The target is a thioredoxin-like protein from Pseudonocardiaceae.

Target sequence: MLEIYVSPGCVGCRRASAYADALRQHRPDQPVRVIDLATHQGPLPDGVIGTPTYRLGGRIISLGNPAWEELLDTLDNRLNRVHDA

Starting minibinder sequence: SKLKPMSEDDWLGFLMVLVAMVEKGVSLETALRRFARAMVEQGVKLDKKLIMRALKRMGIGKEKAERIFSILESFYNKFMREAQ

All structures and binding effects described here are computed predictions rather than laboratory measurements.

## Variant 1: Asp9Trp, Phe14Ile and Gln42Trp

Computationally, the binder carrying Asp9Trp, Phe14Ile and Gln42Trp binds far less favorably than the parent sequence, meaning the best design so far, here the starting one. In the parent's first helix, Asp9 rests against target Val11, and Phe14 lies across target Ile49, Gly50, Thr51, Pro52 and Leu63. Gln42, in the second helix, touches target Ile60 and Leu63 and hydrogen-bonds to the Ile60 backbone.

The variant has no reliable bound structure. Isoleucine may cover too little of the surface that the ring occupied, or the tryptophans may crowd their neighbors. The parent is kept.

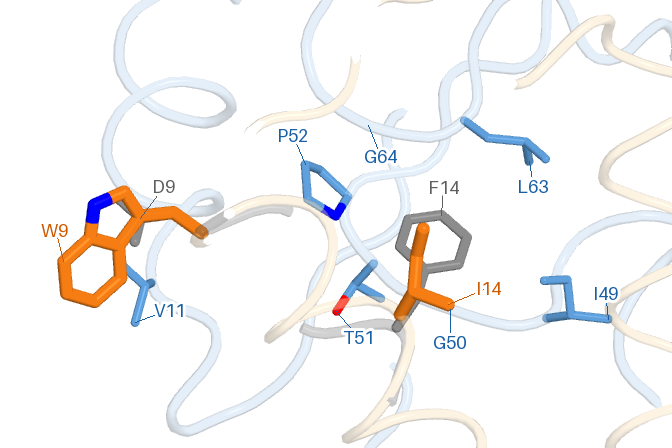
Phe14Ile and Asp9Trp are laid onto the parent's pose near target Val11, Ile49, Pro52 and Leu63, with old side chains gray, new ones orange and target residues blue. Throughout, dashed lines are the polar contacts of just the one model drawn; the description keeps to bonds found in a majority of the models.

## Variant 2: Val17Phe

Val17Phe appears to improve predicted binding to the target. Valine at this first-helix position reaches only target Gly50, whereas phenylalanine also meets target Leu37 and Ile49. The larger ring probably helps by shielding these nonpolar loop residues from water. This variant becomes the parent sequence.

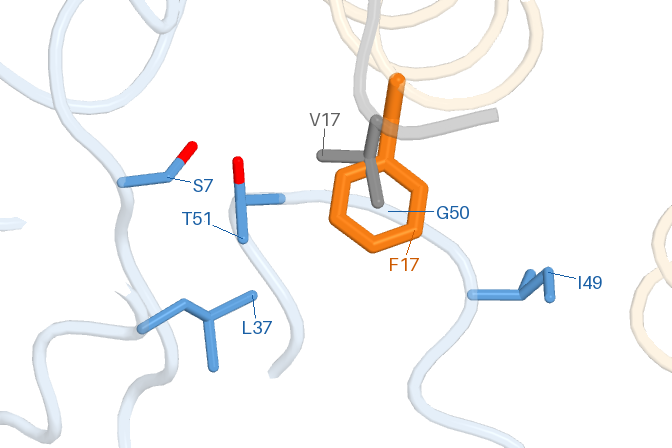
Val17Phe is shown beside target Leu37, Ile49 and Gly50.

## Variant 3: Val19Leu and Gln42Leu

The modelled complex with the binder bearing Val19Leu and Gln42Leu is about as tight as the parent's. Binder position 19, in the first helix, has no lasting target contact with either side chain. Leu42 gives up the hydrogen bond to the target's Ile60 backbone, but still touches Ile60 and Leu63 and adds Ile61. Extra nonpolar contact may offset the lost bond. Neither change is carried forward.

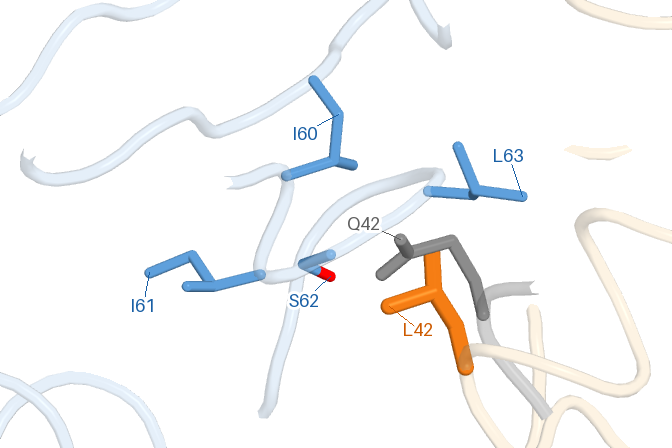
Gln42Leu is shown against target Ile60, Ile61, Ser62 and Leu63.

## Variant 4: Asp9Leu and Ala38Trp

After Asp9Leu and Ala38Trp, the binder is predicted to hold the target far more loosely than the parent does. The parent's Asp9 touches target Val11, and its Ala38, in the second helix, sits against target Ile49. The variant cannot be placed with confidence. Where a methyl group already reaches the target, tryptophan may not fit, although the loss of Asp9 could also matter. Both changes are dropped.

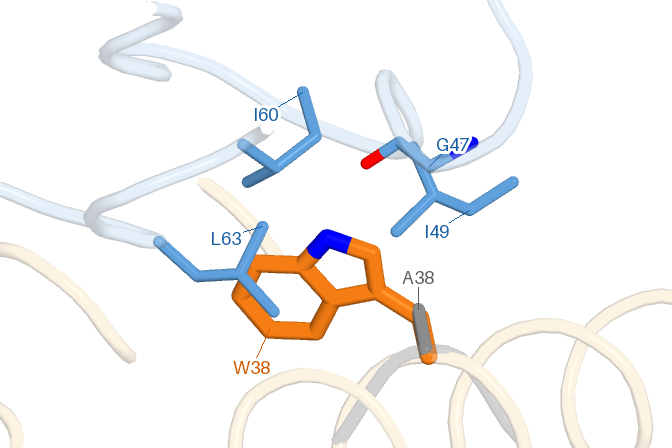
Ala38Trp is laid onto the parent's pose near target Gly47, Ile49, Ile60 and Leu63.

## Variant 5: Asp9Glu and Gln42Leu

With Asp9Glu and Gln42Leu, computed binding is much less favorable than the parent's. No dependable structure shows what becomes of the contacts with target Val11, Ile60 and Leu63. Because Gln42Leu is tolerated in variant 3, suspicion falls on Asp9Glu, which keeps the charge but lengthens the side chain by one carbon. That remains an inference, and the parent stands.

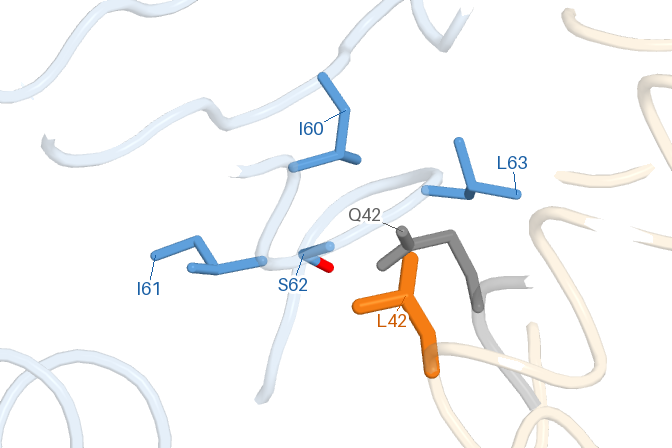
Gln42Leu appears alongside target residues Ile60 through Leu63.

## Variant 6: Met16Gln and Leu18Ala

Together, Met16Gln and Leu18Ala appear to strengthen binding in the prediction. Both lie in the binder's first helix. Residue 16 only grazes target Gly9 before and after, and residue 18 makes no consistent target contact, so their contacts do not explain the gain. Both changes enter the parent sequence, in which Phe17 now also reaches target Leu44.

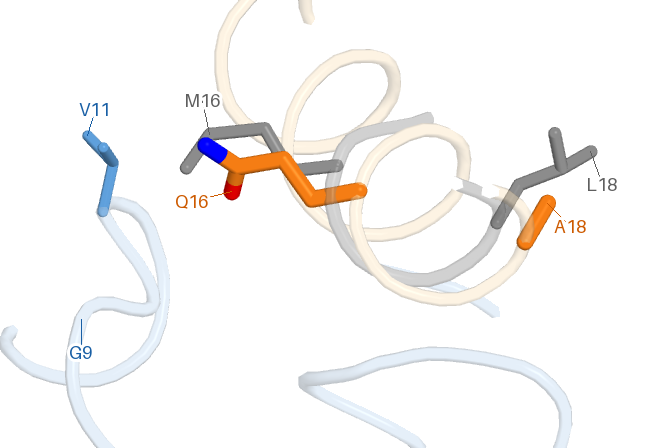
Met16Gln and Leu18Ala are shown with target Gly9 and Val11.

## Variant 7: Phe17Ile and Arg34Phe

The complex formed with Phe17Ile and Arg34Phe is expected to be far looser than the parent's. The parent's Phe17 spans target Leu37, Leu44, Ile49 and Gly50, while its second-helix Arg34 just brushes Ile49. The variant has no convincing bound arrangement. A shorter, branched isoleucine probably cannot match the ring's reach, though Arg34Phe may contribute. Neither change is kept.

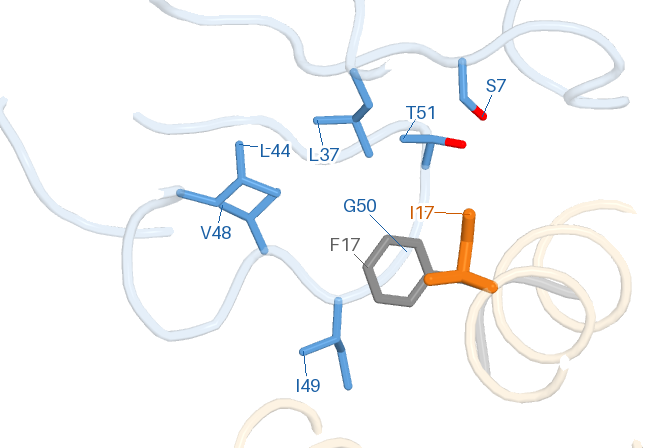
Phe17Ile is shown among target Leu37, Leu44, Ile49 and Gly50.

## Variant 8: Asp10Asn

After Asp10Asn, the modelled binder grips the target much more weakly than the parent does. Asp10, in the binder's first helix, touches target Gly64 and hydrogen-bonds to the backbone of target Asn65. Asparagine stays against Gly64 but loses that bond, and binder Phe14 loses contact with target Pro52.

The side chains are similar in size, but a charged carboxylate generally accepts hydrogen bonds more strongly than a neutral amide. Asp10 may therefore be an anchor that also positions the rest of the helix. It is retained.

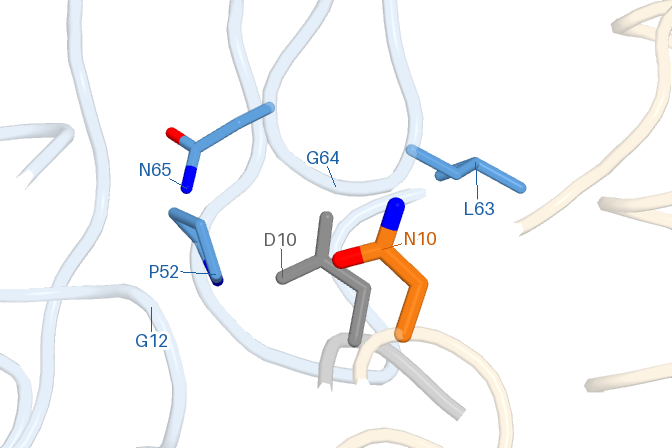
Asp10Asn is shown near target Pro52, Gly64 and Asn65.

## Variant 9: Lys4Arg, Asp10Asn and Ala38Leu

Computationally, the binder carrying Lys4Arg, Asp10Asn and Ala38Leu binds far worse than the parent. In the parent, loop residue Lys4 skims target Ile61, Asp10 bonds to target Asn65, and Ala38 meets target Ile49. The new contacts are uncertain. Asp10Asn is damaging alone and could account for the result, leaving the other changes hard to judge. All are discarded.

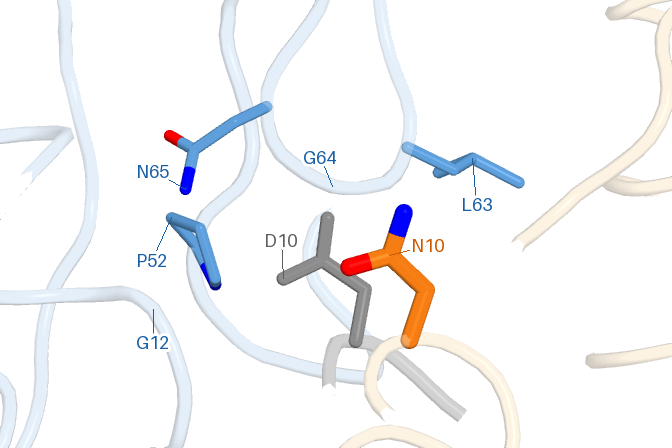
Asp10Asn appears with target Gly12, Pro52, Leu63, Gly64 and Asn65.

## Variant 10: Asp10Thr, Phe17Ile and Val44Glu

Asp10Thr, Phe17Ile and Val44Glu appear to impair predicted binding severely. They remove both the carboxylate that bonds to target Asn65 and the ring that reaches target Leu37 and Leu44. They also put a charge on a binder loop position that lightly touches target Leu63. No trustworthy pose emerges, and any of these could be responsible. The parent is unchanged.

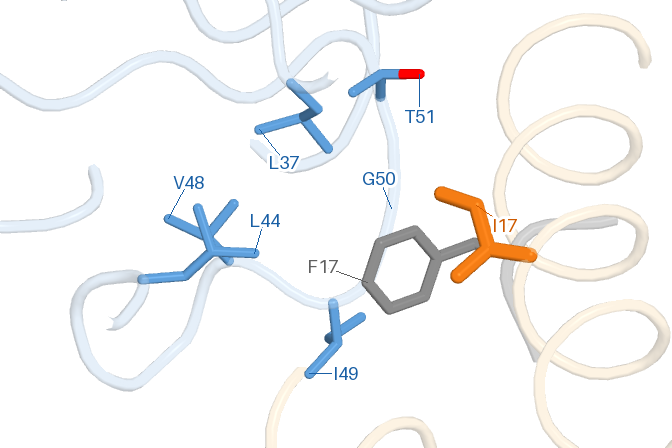
Phe17Ile is laid onto the parent's pose beside target Leu37, Leu44, Ile49 and Gly50.

## Variant 11: Asp10His

The complex with the binder bearing Asp10His is predicted to be much looser than the parent's. The variant's position on the target is unresolved. Histidine is bulkier than aspartate and lacks its negative charge, so it probably cannot reproduce the fit against target Gly64 and the Asn65 backbone. Together with Asp10Asn, this suggests that polarity alone is not enough here. Asp10 stays.

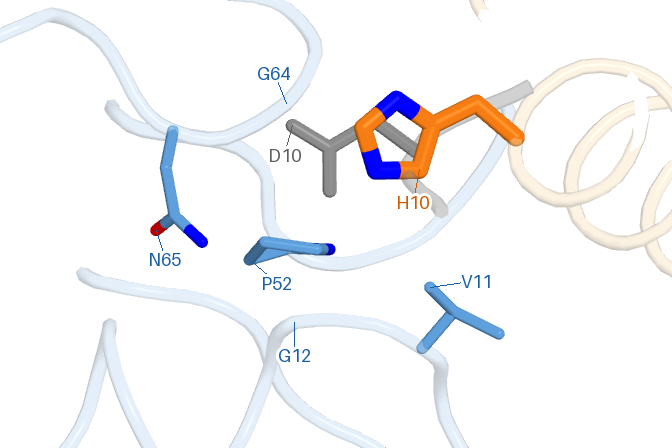
Asp10His is shown near target Val11, Gly64 and Asn65.

## Variant 12: Asp10His, Ala38Val and Gln42Leu

After Asp10His, Ala38Val and Gln42Leu, the binder's computed hold is far weaker than the parent's. The original residues contact target Gly64 and Asn65, Ile49, and Ile60 and Leu63, respectively, but their replacements cannot be located reliably. Asp10His may be enough to explain the loss, so this variant says little about valine at position 38. Nothing is carried forward.

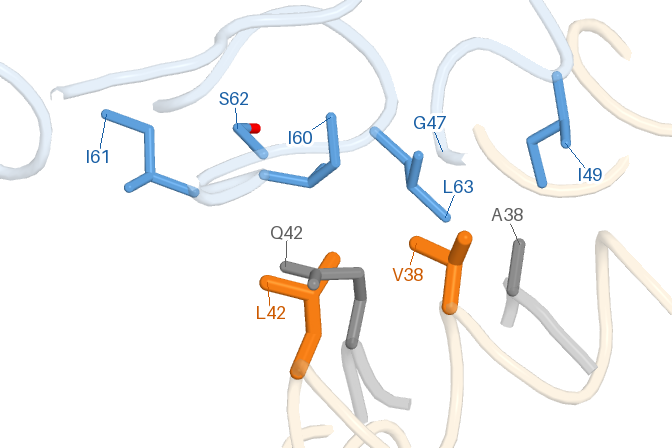
Gln42Leu and Ala38Val are shown with target Ile49, Ile60, Ile61 and Leu63.

## Variant 13: Asp10His, Phe14Asn and Gln16Thr

In the calculation, the binder with Asp10His, Phe14Asn and Gln16Thr binds much less favorably than the parent. No well-defined complex results. Beyond the cost of Asp10His, a small polar asparagine is probably a poor substitute for the ring covering target Ile49, Pro52 and Leu63. Binder Gln16 has only a glancing contact with target Gly9 to lose. The parent is kept.

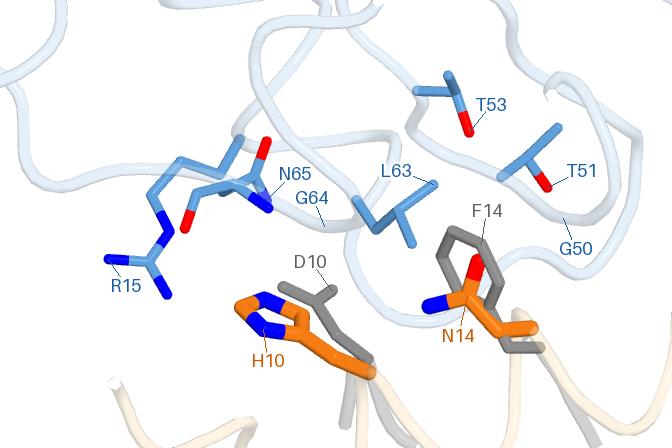
Phe14Asn and Asp10His are shown near target Gly50, Thr51, Leu63, Gly64 and Asn65.

## Variant 14: Phe17Ser and Phe35Glu

Phe17Ser and Phe35Glu appear to weaken modelled binding greatly. In the parent, both rings touch target Ile49, Phe17 from the first helix and Phe35 from the second. The variant yields no reliable contacts, but a small hydroxyl group and a carboxylate would plausibly dismantle this hydrophobic cluster. Both phenylalanines remain.

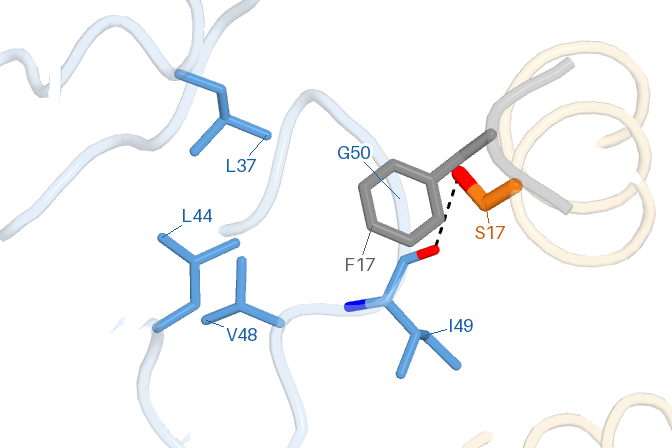
Phe17Ser is shown beside target Leu37, Leu44, Ile49 and Gly50.

## Variant 15: Phe14Leu and Phe35Asn

With Phe14Leu and Phe35Asn, the predicted complex is far looser than the parent's. Again the binder loses rings that contact target Ile49, and its placement becomes uncertain. Leucine is hydrophobic but may lack the breadth to cover target Ile49 through Pro52 along with Leu63, while asparagine makes position 35 polar. Their effects cannot be separated, and neither is adopted.

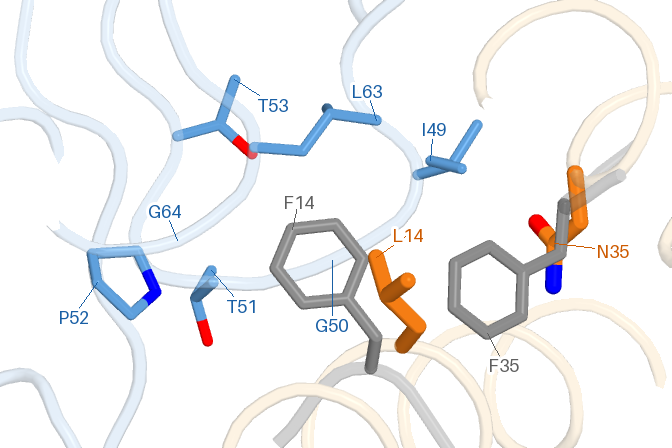
Phe14Leu and Phe35Asn are shown with target Ile49, Gly50, Thr51, Pro52 and Leu63.

## Variant 16: Asp9Lys, Phe17Met and Phe35Asp

After Asp9Lys, Phe17Met and Phe35Asp, the binder is expected to hold on much more loosely than the parent. Lys9 scarcely reaches target Val11. Met17 keeps target Leu37, Ile49 and Gly50 but misses Leu44, and Asp35 sets a charge against the nonpolar Ile49.

The effects spread to unchanged positions. Binder Arg34 gains a hydrogen bond to the target's Val48 backbone, and binder Met39 meets Ile49. However, Asp10 loses target Gly64 and Asn65, and Phe14 loses target Thr51. The interface seems to shift, with the new contacts failing to make up for the old. The parent stands.

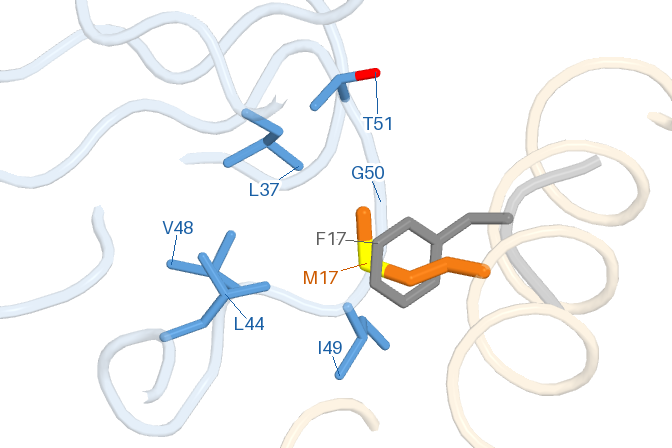
Phe17Met is shown among target Leu37, Leu44, Ile49 and Gly50.

## Variant 17: Ala38Thr

Computationally, the binder carrying Ala38Thr binds far less favorably than the parent. Alanine touches only target Ile49, whereas threonine also touches target Gly47 and Leu63. More contact need not mean a better fit: the branched side chain may crowd the site or bury its hydroxyl without a partner, and threonine also suits helices less well. Crowding would be consistent with the tryptophan, leucine and valine variants, though those carry other changes. Ala38 is retained.

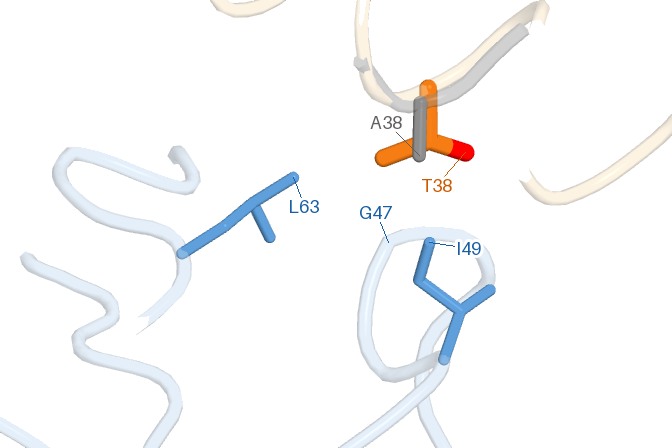
Ala38Thr is shown against target Gly47, Ile49 and Leu63.

## Variant 18: Trp11Tyr, Leu12Glu and Gln42Met

Trp11Tyr, Leu12Glu and Gln42Met appear to improve predicted binding. In the binder's first helix, residue 11 has no persistent target contact and residue 12 only brushes target Val11, both before and after. Met42 gives up the backbone hydrogen bond to target Ile60 and lies along Ile60, Ile61 and Leu63.

Flexible, nonpolar methionine may suit this hydrophobic stretch. Yet leucine reaches the same residues in variant 3 without a gain, so the benefit could come from methionine's shape or from the changes at 11 and 12. All three are kept.

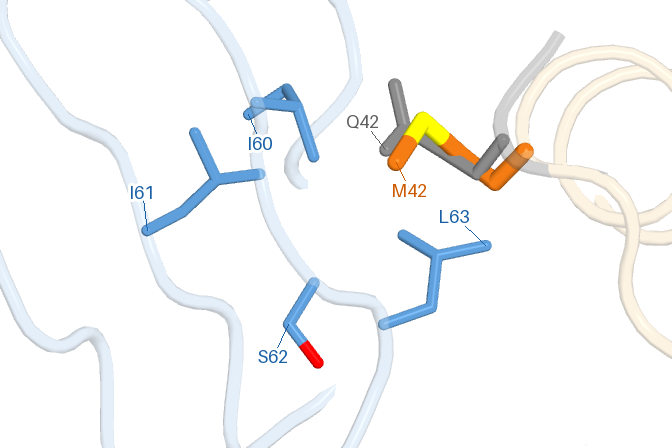
Gln42Met is shown along target Ile60, Ile61, Ser62 and Leu63.

## What the target wants from a binder

Variant 18 is the best design overall and is predicted to bind far better than the starting one. It carries Trp11Tyr, Leu12Glu, Met16Gln, Val17Phe, Leu18Ala and Gln42Met, and its interface is modelled with confidence.

Final sequence: SKLKPMSEDDYEGFLQFAVAMVEKGVSLETALRRFARAMVEMGVKLDKKLIMRALKRMGIGKEKAERIFSILESFYNKFMREAQ

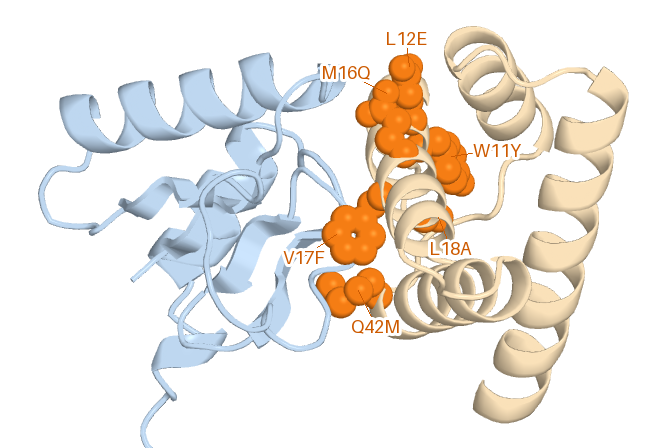
The whole final complex is shown with the target pale blue, the binder pale orange and the side chains that differ from the start as orange spheres.

The predictions favor an aromatic cluster around target Ile49. Binder Phe17 extends it to target Leu37 and Leu44, and is the only change shown to help by itself. Binder Phe14 covers target Ile49 through Pro52 and Leu63, and Phe35 joins from the second helix. Both seem worth keeping, although they are only replaced alongside other changes. Next to them, position 38 does best as a small alanine.

The predictions also favor aspartate at binder position 10, which hydrogen-bonds to the target's Asn65 backbone and, in the final design, bonds further with that residue. Binder Asp9 remains against target Val11, and binder Met6, never varied, against target Leu63. Position 42 can do without its hydrogen bond, and the best design places methionine there along target Ile60, Ile61 and Leu63.

The predictions argue against replacing Asp10, even with asparagine, and against enlarging Ala38. With less certainty, they also discourage altering Asp9 or exchanging the rings at 14, 17 and 35 for smaller, polar or charged side chains.